Nanobody variants against the Lar family restriction alleviation protein of Enterobacterales

Target sequence: MNSLTYLEWMKHLPKDDGSYSSCECPACGKKGLSYQYFGFDNGDIGWKVIWCETCKSGVKISRTKILEGASRLIDFQEQERFFETKPELKLIV

Starting nanobody, numbered sequentially along the chain: QVQLQESGGGLVQAGGSLRLSCAVSGISVSIADNYWYRQAPGKQRELVAIIMEGGDIYYADSAKGRFTISRDNTKNTVYLQMDNLKPEDTAVYYCNARYLIKSYWGQGTQVTVSS

Modelled complex:
């Protein structure tokens, strides 16, 4: 169960997105968080989800700067497919 | 069960205005990201506007300065105010709500702008 609040997630996350793979999950303690950026257009602002591959707990961040060179999903069908392949995610916002 | 129903489309002369409504049931609009898309015949569906659950608003370039997205949490309804309409705005307009991993679509409403 993802019983954490958005604020509790934010306290645990590194300030630099590049450190997620070495970050401990605040819900289960296991190391390794995954992330995916989502864009609105070709601009540098979008949103993201971050989740633990072990327990599938995660958080949605509705506004973020997208790192240069980072993979992002803009097309609505690609975004829908991403979530369809991950029905086990337990996100909060 | 989440349902979205668009209304407010129709035929309008160029330069005119329309307000589209998206009535939502089954979830609160305040916890979802709410989108308007449009699709002209033979074209891909394209983004028009977004209002995120946190209140951030984004517009496609074709909509900036002419269209306004908003929502009314009391009526659980998302709006798209379209001003200074052009024939190029002719399309079926769809609303979408995304709540976490799930996305929901309306059936669409036709907007036709005559010259």
């Amino acid at each position: 169960m993802n019983s954490l609040t958005y604020l509790e997630w934010m306290k645990h996350l590194p300030k630099d997105d590049g450190s997620y793979s070495s970050c401990e999950c605040p819900a289960c303690g296991k190391k390794g968080l995954s992330y995916q950026y989502f864009g609105f257009d070709n601009g540098d602002i979008g949103w993201k989800v971050i989740w633990c591959e072990t327990c599938k707990s995660g958080v949605k961040i509705s506004r973020t700067k997208i790192l240069e060179g980072a993979s992002r999903l803009i097309d609505f069908q690609e975004q829908e497919r991403f979530f369809e392949t991950k029905p086990e995610l337990k996100l909060i916002v | 069960q989440v349902q979205l129903q668009e209304s407010g489309g129709g035929l309008v002369q160029a330069g005119g205005s329309l307000r589209l409504s998206c009535a939502v049931s089954g979830i609160s609009v305040s916890i979802a990201d709410n989108y308007w898309y449009r699709q002209a015949p033979g074209k891909q569906r394209e983004l028009v506007a977004i209002i995120m659950e946190g209140g951030d608003i984004y517009y496609a370039d074709s909509a900036k300065g002419r269209f306004t997205i908003s929502r009314d949490n009391t009526k659980n309804t998302v709006y798209l105010q379209m001003d200074n309409l052009k024939p190029e705005d002719t399309a079926v307009y769809y609303c979408n709500a995304r709540y976490l991993i799930k996305s929901y679509w309306g059936q669409g409403t036709q907007v036709t702008v005559s010259s």

All structures and binding outcomes here are computed from modeled complexes, not measured.

With Y35W/R98S, the binder is predicted to bind far less tightly than the starting design, the first parent. In CDR1, Tyr35 only grazes target Trp47 and Gln79, while Arg98 in CDR3 lies against Trp47 and hydrogen bonds to Gln79. The variant has no reliable placement, and this pair alone cannot separate the effect of added bulk from that of the lost arginine.

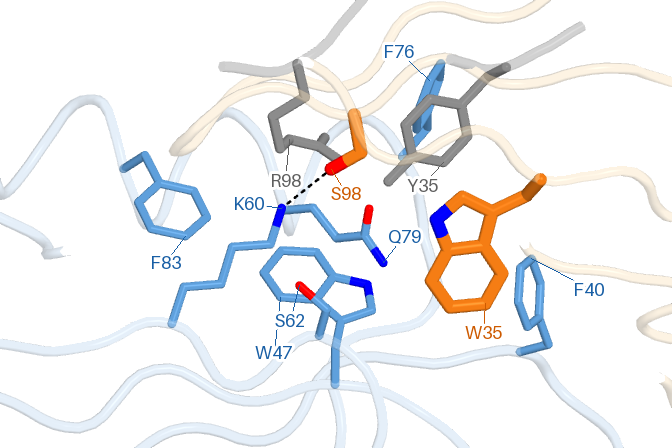
Y35W/R98S near target Trp47 and Gln79, with old side chains gray, new ones orange and target residues blue. Throughout, dashed lines are the polar contacts of just the one model drawn; the discussion ignores those that don't recur across predictions.

Carrying E53H, the binder forms a weaker predicted interaction than the parent. Glu53 in CDR2 makes a salt bridge with target Lys60 and a hydrogen bond to Ser62. Histidine keeps only the contact with target Val93, which binder Leu100 loses. The missing polar bonds probably contribute.

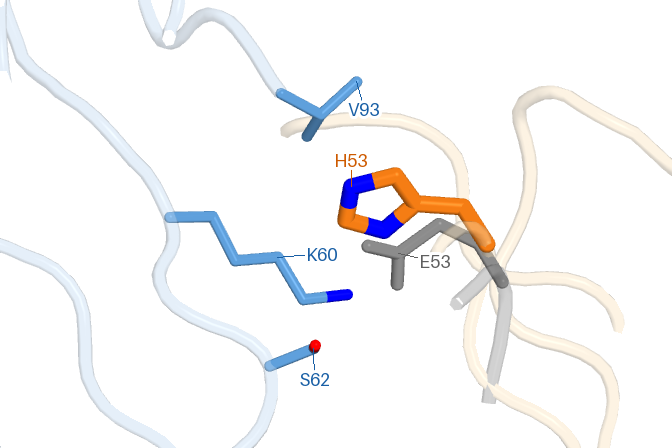
E53H with target Lys60, Ser62 and Val93.

For G54T, the prediction is improved binding, and this variant becomes the parent. Gly54 in CDR2 has no steady contact, whereas threonine brushes target Ser62. Binder Arg98 meanwhile leaves Trp47 and Gln79. The contacts hardly explain the gain, though threonine may restrain a loop that glycine leaves flexible.

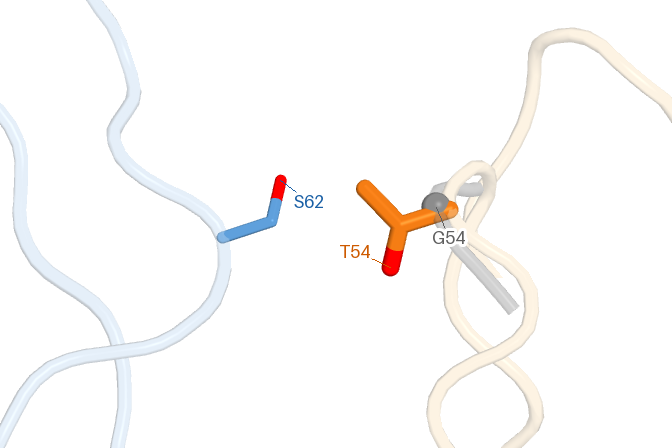
G54T with target Ser62.

D33W makes modeled binding deteriorate sharply. Asp33 in CDR1 forms a salt bridge with target Lys60. Tryptophan removes the charge and adds a large ring, either of which could explain why the binder no longer docks convincingly.

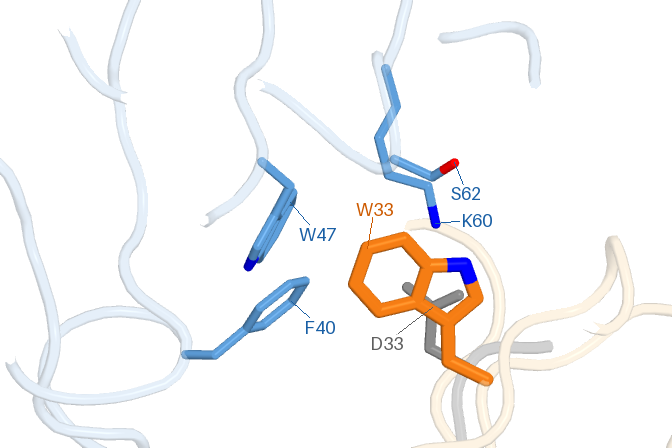
D33W with target Phe40, Trp47, Lys60 and Ser62.

If the binder acquires E53K, the complex is expected to be much less stable. The glutamate that bonds to target Lys60 and Ser62 becomes a positive residue, and no dependable binding mode emerges. Repulsion from Lys60 is a likely cause.

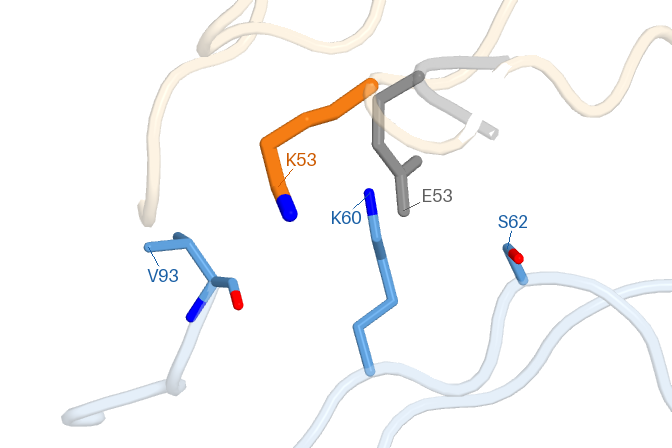
E53K with target Lys60, Ser62 and Val93.

With L100M/S103T, predicted binding is far looser. In the parent's CDR3, Leu100 rests on target Leu91, Ile92 and Val93, and Ser103 hydrogen bonds to Glu80. Both edits preserve the general chemistry but alter shape. The variant's placement is uncertain, and neither edit can be singled out.

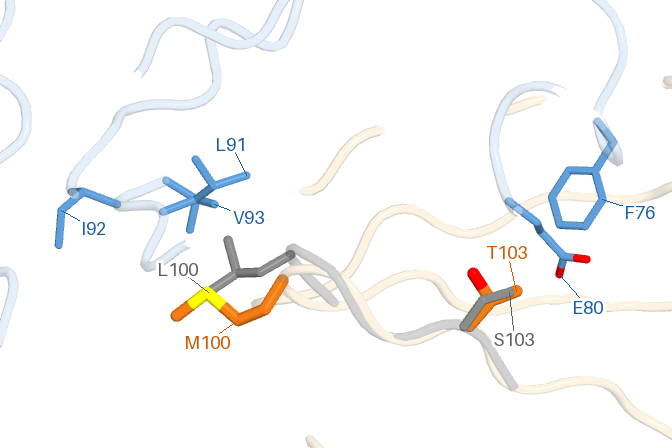
L100M/S103T with target Glu80, Leu91, Ile92 and Val93.

Carrying I50F, the binder has a much weaker modeled interaction. Ile50 in CDR2 sits against target Phe40. Phenylalanine is also hydrophobic, yet gives no well-defined complex, suggesting that the space suits a branched aliphatic side chain better than a ring.

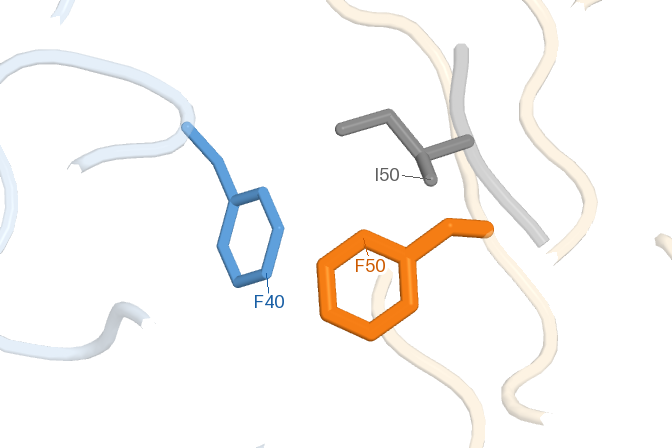
I50F with target Phe40.

For S103D, the prediction is greatly weakened binding. The serine's hydrogen bond partner is target Glu80, so aspartate would bring two negative charges together. That repulsion plausibly explains why the binder finds no settled position.

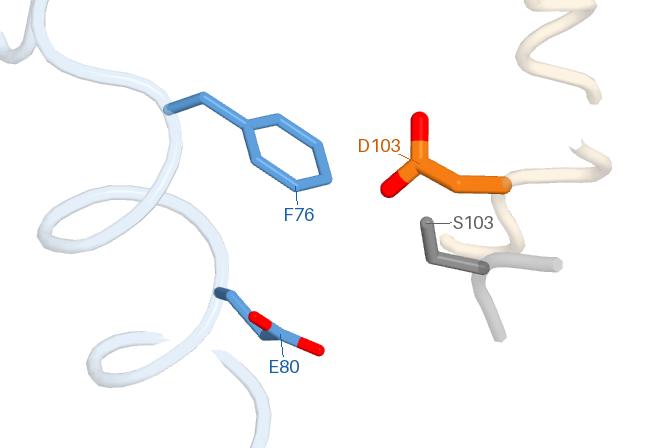
S103D with target Phe76 and Glu80.

R98S alone makes computed binding fall steeply. In this parent, Arg98 leans on target Phe83, and with serine there is no credible docking. Serine presumably lacks the reach of arginine. This edit could suffice to explain the earlier Y35W/R98S result, although the parent differs.

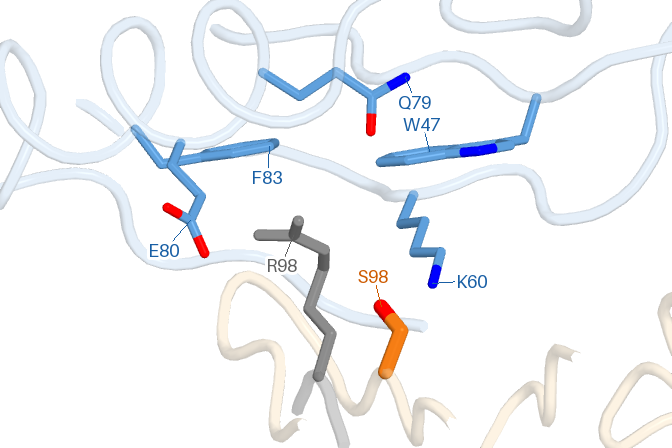
R98S with target Trp47, Gln79, Glu80 and Phe83.

If the binder acquires I50Y/R98Y, the modeled complex is far less stable. Tyrosines replace the isoleucine against target Phe40 and the arginine against Phe83, leaving the placement unresolved. Both positions have already responded poorly to single edits, so either could be responsible.

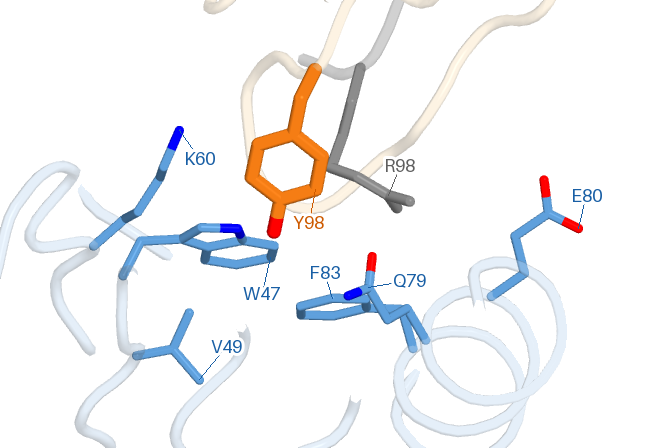
R98Y with target Trp47, Gln79, Glu80 and Phe83.

With E53M/Y58Q, the binder is predicted to bind about as tightly as the parent, which is retained. Met53 gives up the bonds to target Lys60 and Ser62 and touches Val93. In CDR2, Gln58 keeps the tyrosine's contact with target Phe40 and adds a hydrogen bond to the Gly46 backbone. Binder Leu100 loses Ile92, while binder Asp61 no longer sits near the like charge of target Asp41. Gains may offset losses, so an acid at position 53 is not indispensable.

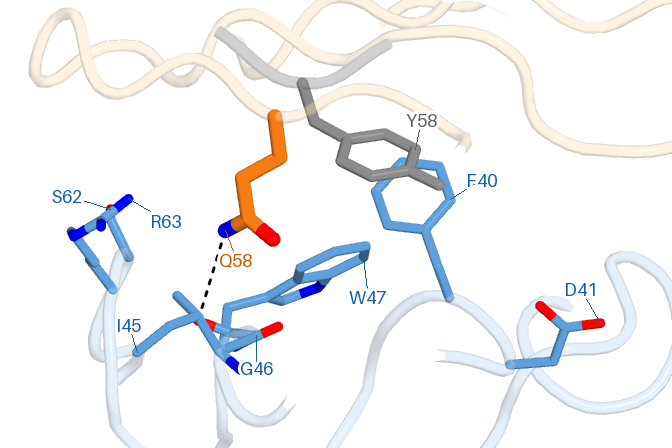
Y58Q with target Phe40, Asp41, Ile45 and Gly46.

Carrying Y35F, the binder forms a far weaker predicted interaction. Tyr35 just reaches target Trp47, whereas phenylalanine makes no lasting contact, and binder Arg98 shifts from Phe83 to Trp47. The hydroxyl may help organize neighboring side chains, but these small changes do not explain so large a loss.

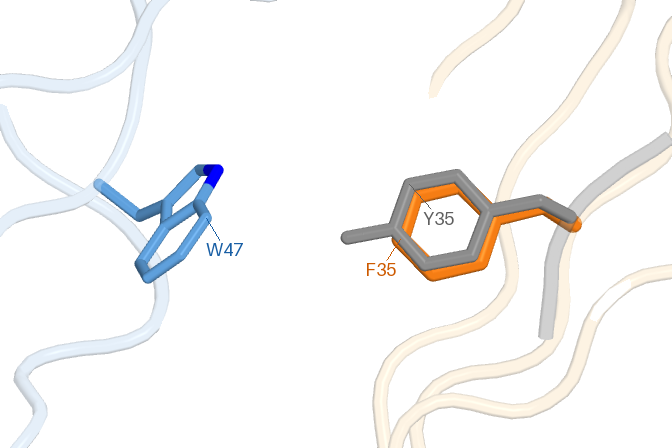
Y35F with target Trp47.

For M52R, the prediction is improved binding, making this the new parent. Met52 in CDR2 contacts target Trp47 and Ser62. Arginine lies along Phe40 and Trp47 and hydrogen bonds to the Ser62 backbone, which seems to outweigh its closeness to the positive Lys60. Elsewhere, binder Tyr35 gains contact with target Phe76 and Leu100 with Lys60. Binder Arg45 and Leu47 lose Phe76 and Phe40, respectively, and the Asp61 approach to target Asp41 disappears.

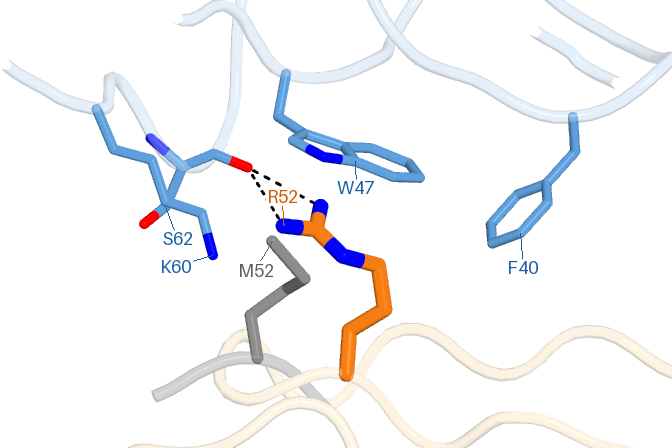
M52R with target Phe40, Trp47, Lys60 and Ser62.

Y99K makes modeled binding drop markedly. Tyr99 in CDR3 only skims target Val93, and lysine has no consistent partner. The contacts leave the size of the loss unexplained, though the ring might support the loop that presents Leu100 and Ile101.

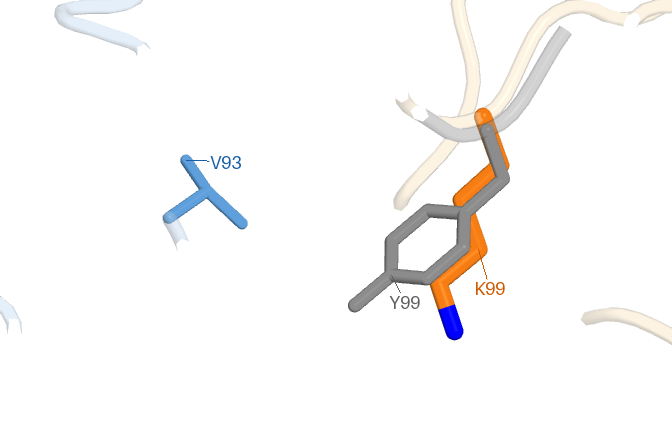
Y99K with target Val93.

If the binder acquires E53D/Y58H, the complex is expected to be more stable, and both edits pass into the parent. Asp53 keeps the salt bridge to target Lys60 and the hydrogen bond to Ser62, and His58 keeps the contact with Phe40. Binder Tyr35 loses Phe76. Smaller side chains may fit the same partners better, but the contacts show no clear cause, and neither edit can take the credit alone.

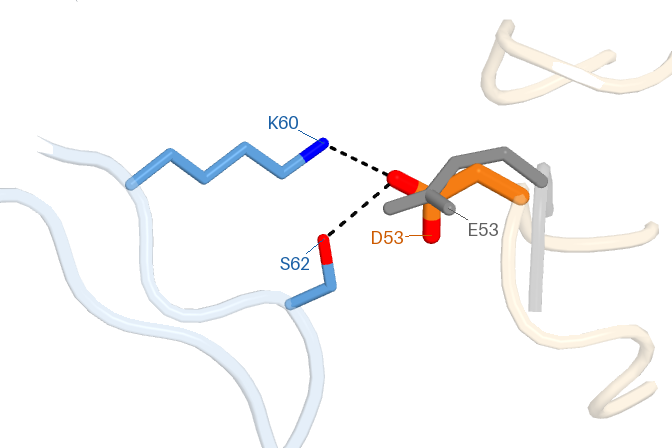
E53D with target Lys60 and Ser62.

With R52K/D53E, predicted binding is much less tight, and the binder has no trustworthy placement. Both charges are preserved, but lysine lacks the flat guanidinium group of the arginine that meets target Trp47 and the Ser62 backbone. Glu53 paired with target Lys60 in earlier parents, including one with Arg52, so suspicion falls mainly on Lys52, although it is not tested alone.

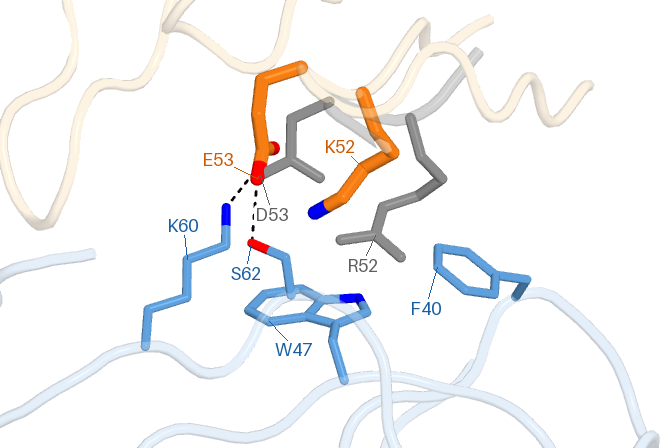
R52K/D53E with target Phe40, Trp47, Lys60 and Ser62.

Carrying I101L, the binder has a weaker computed interaction, and the parent stays. Ile101 in CDR3 nestles against target Phe83, Pro87 and Leu91, while leucine misses Pro87. Binder Asp33 also loses its salt bridge to Lys60, and Leu100 loses Ile92. New contacts from binder Tyr35 and Arg98 to Phe76, and an Arg98 hydrogen bond to Gln79, apparently do not compensate. Moving the side chain's branch point seems to disturb the wider fit.

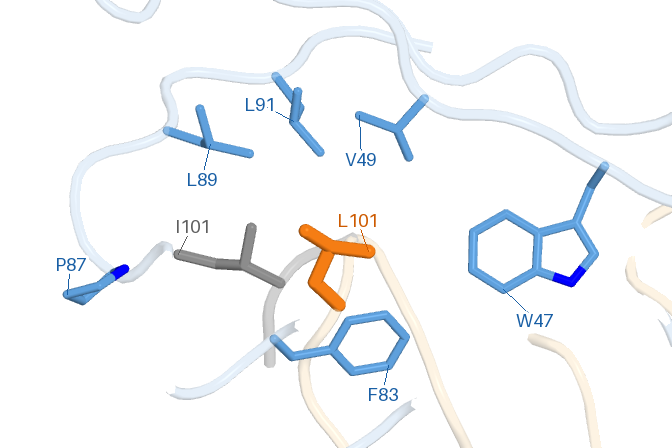
I101L with target Phe83, Pro87, Leu89 and Leu91.

The best design overall carries M52R/E53D/G54T/Y58H. It has a confidently modeled interface and is predicted to bind far better than the start.

Final sequence: QVQLQESGGGLVQAGGSLRLSCAVSGISVSIADNYWYRQAPGKQRELVAIIRDTGDIHYADSAKGRFTISRDNTKNTVYLQMDNLKPEDTAVYYCNARYLIKSYWGQGTQVTVSS

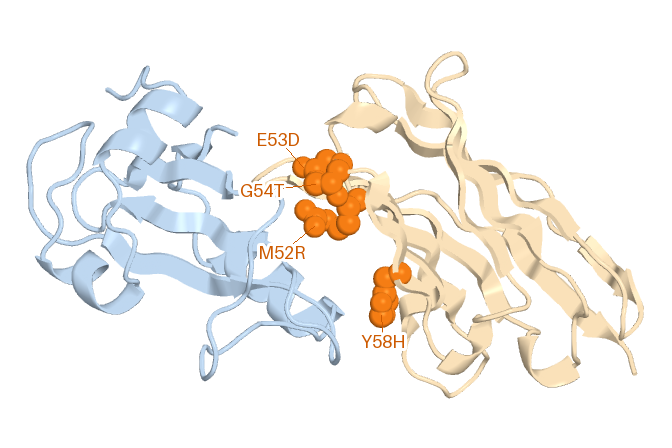
The final complex, with the target pale blue, the binder pale orange and side chains that differ from the start as orange spheres.

Around target Lys60, Ser62 and Arg63, the predictions favor a polar, mostly acidic binder surface. Asp33 and Asp53 pair with Lys60, Asp56 pairs with Arg63, and Thr54 rests against Ser62 and Arg63. Arginine suits position 52, where it can both cover target Trp47 and bond to the Ser62 backbone. Beside target Phe40, the favored residues are an aliphatic Ile50 and His58, with position 58 appearing more tolerant.

On the target's hydrophobic patch, the predictions favor closely matched branched side chains: Leu100 against Leu91, Ile92 and Val93, and Ile101 against Phe83, Pro87 and Leu91. Target Glu80 takes a hydrogen bond from the small, neutral Ser103 and a salt bridge from Arg98, which also reaches Phe83. The framework aromatics Tyr37 and Trp105 cover target Phe76, though neither is varied here.

The predictions argue against lysine at binder position 53, an acid at 103, large rings at 33 or 50, and shortening Arg98. They also favor keeping Tyr35 and Tyr99 despite their slight contacts, and caution that even an edit as conservative as I101L can cost modeled binding.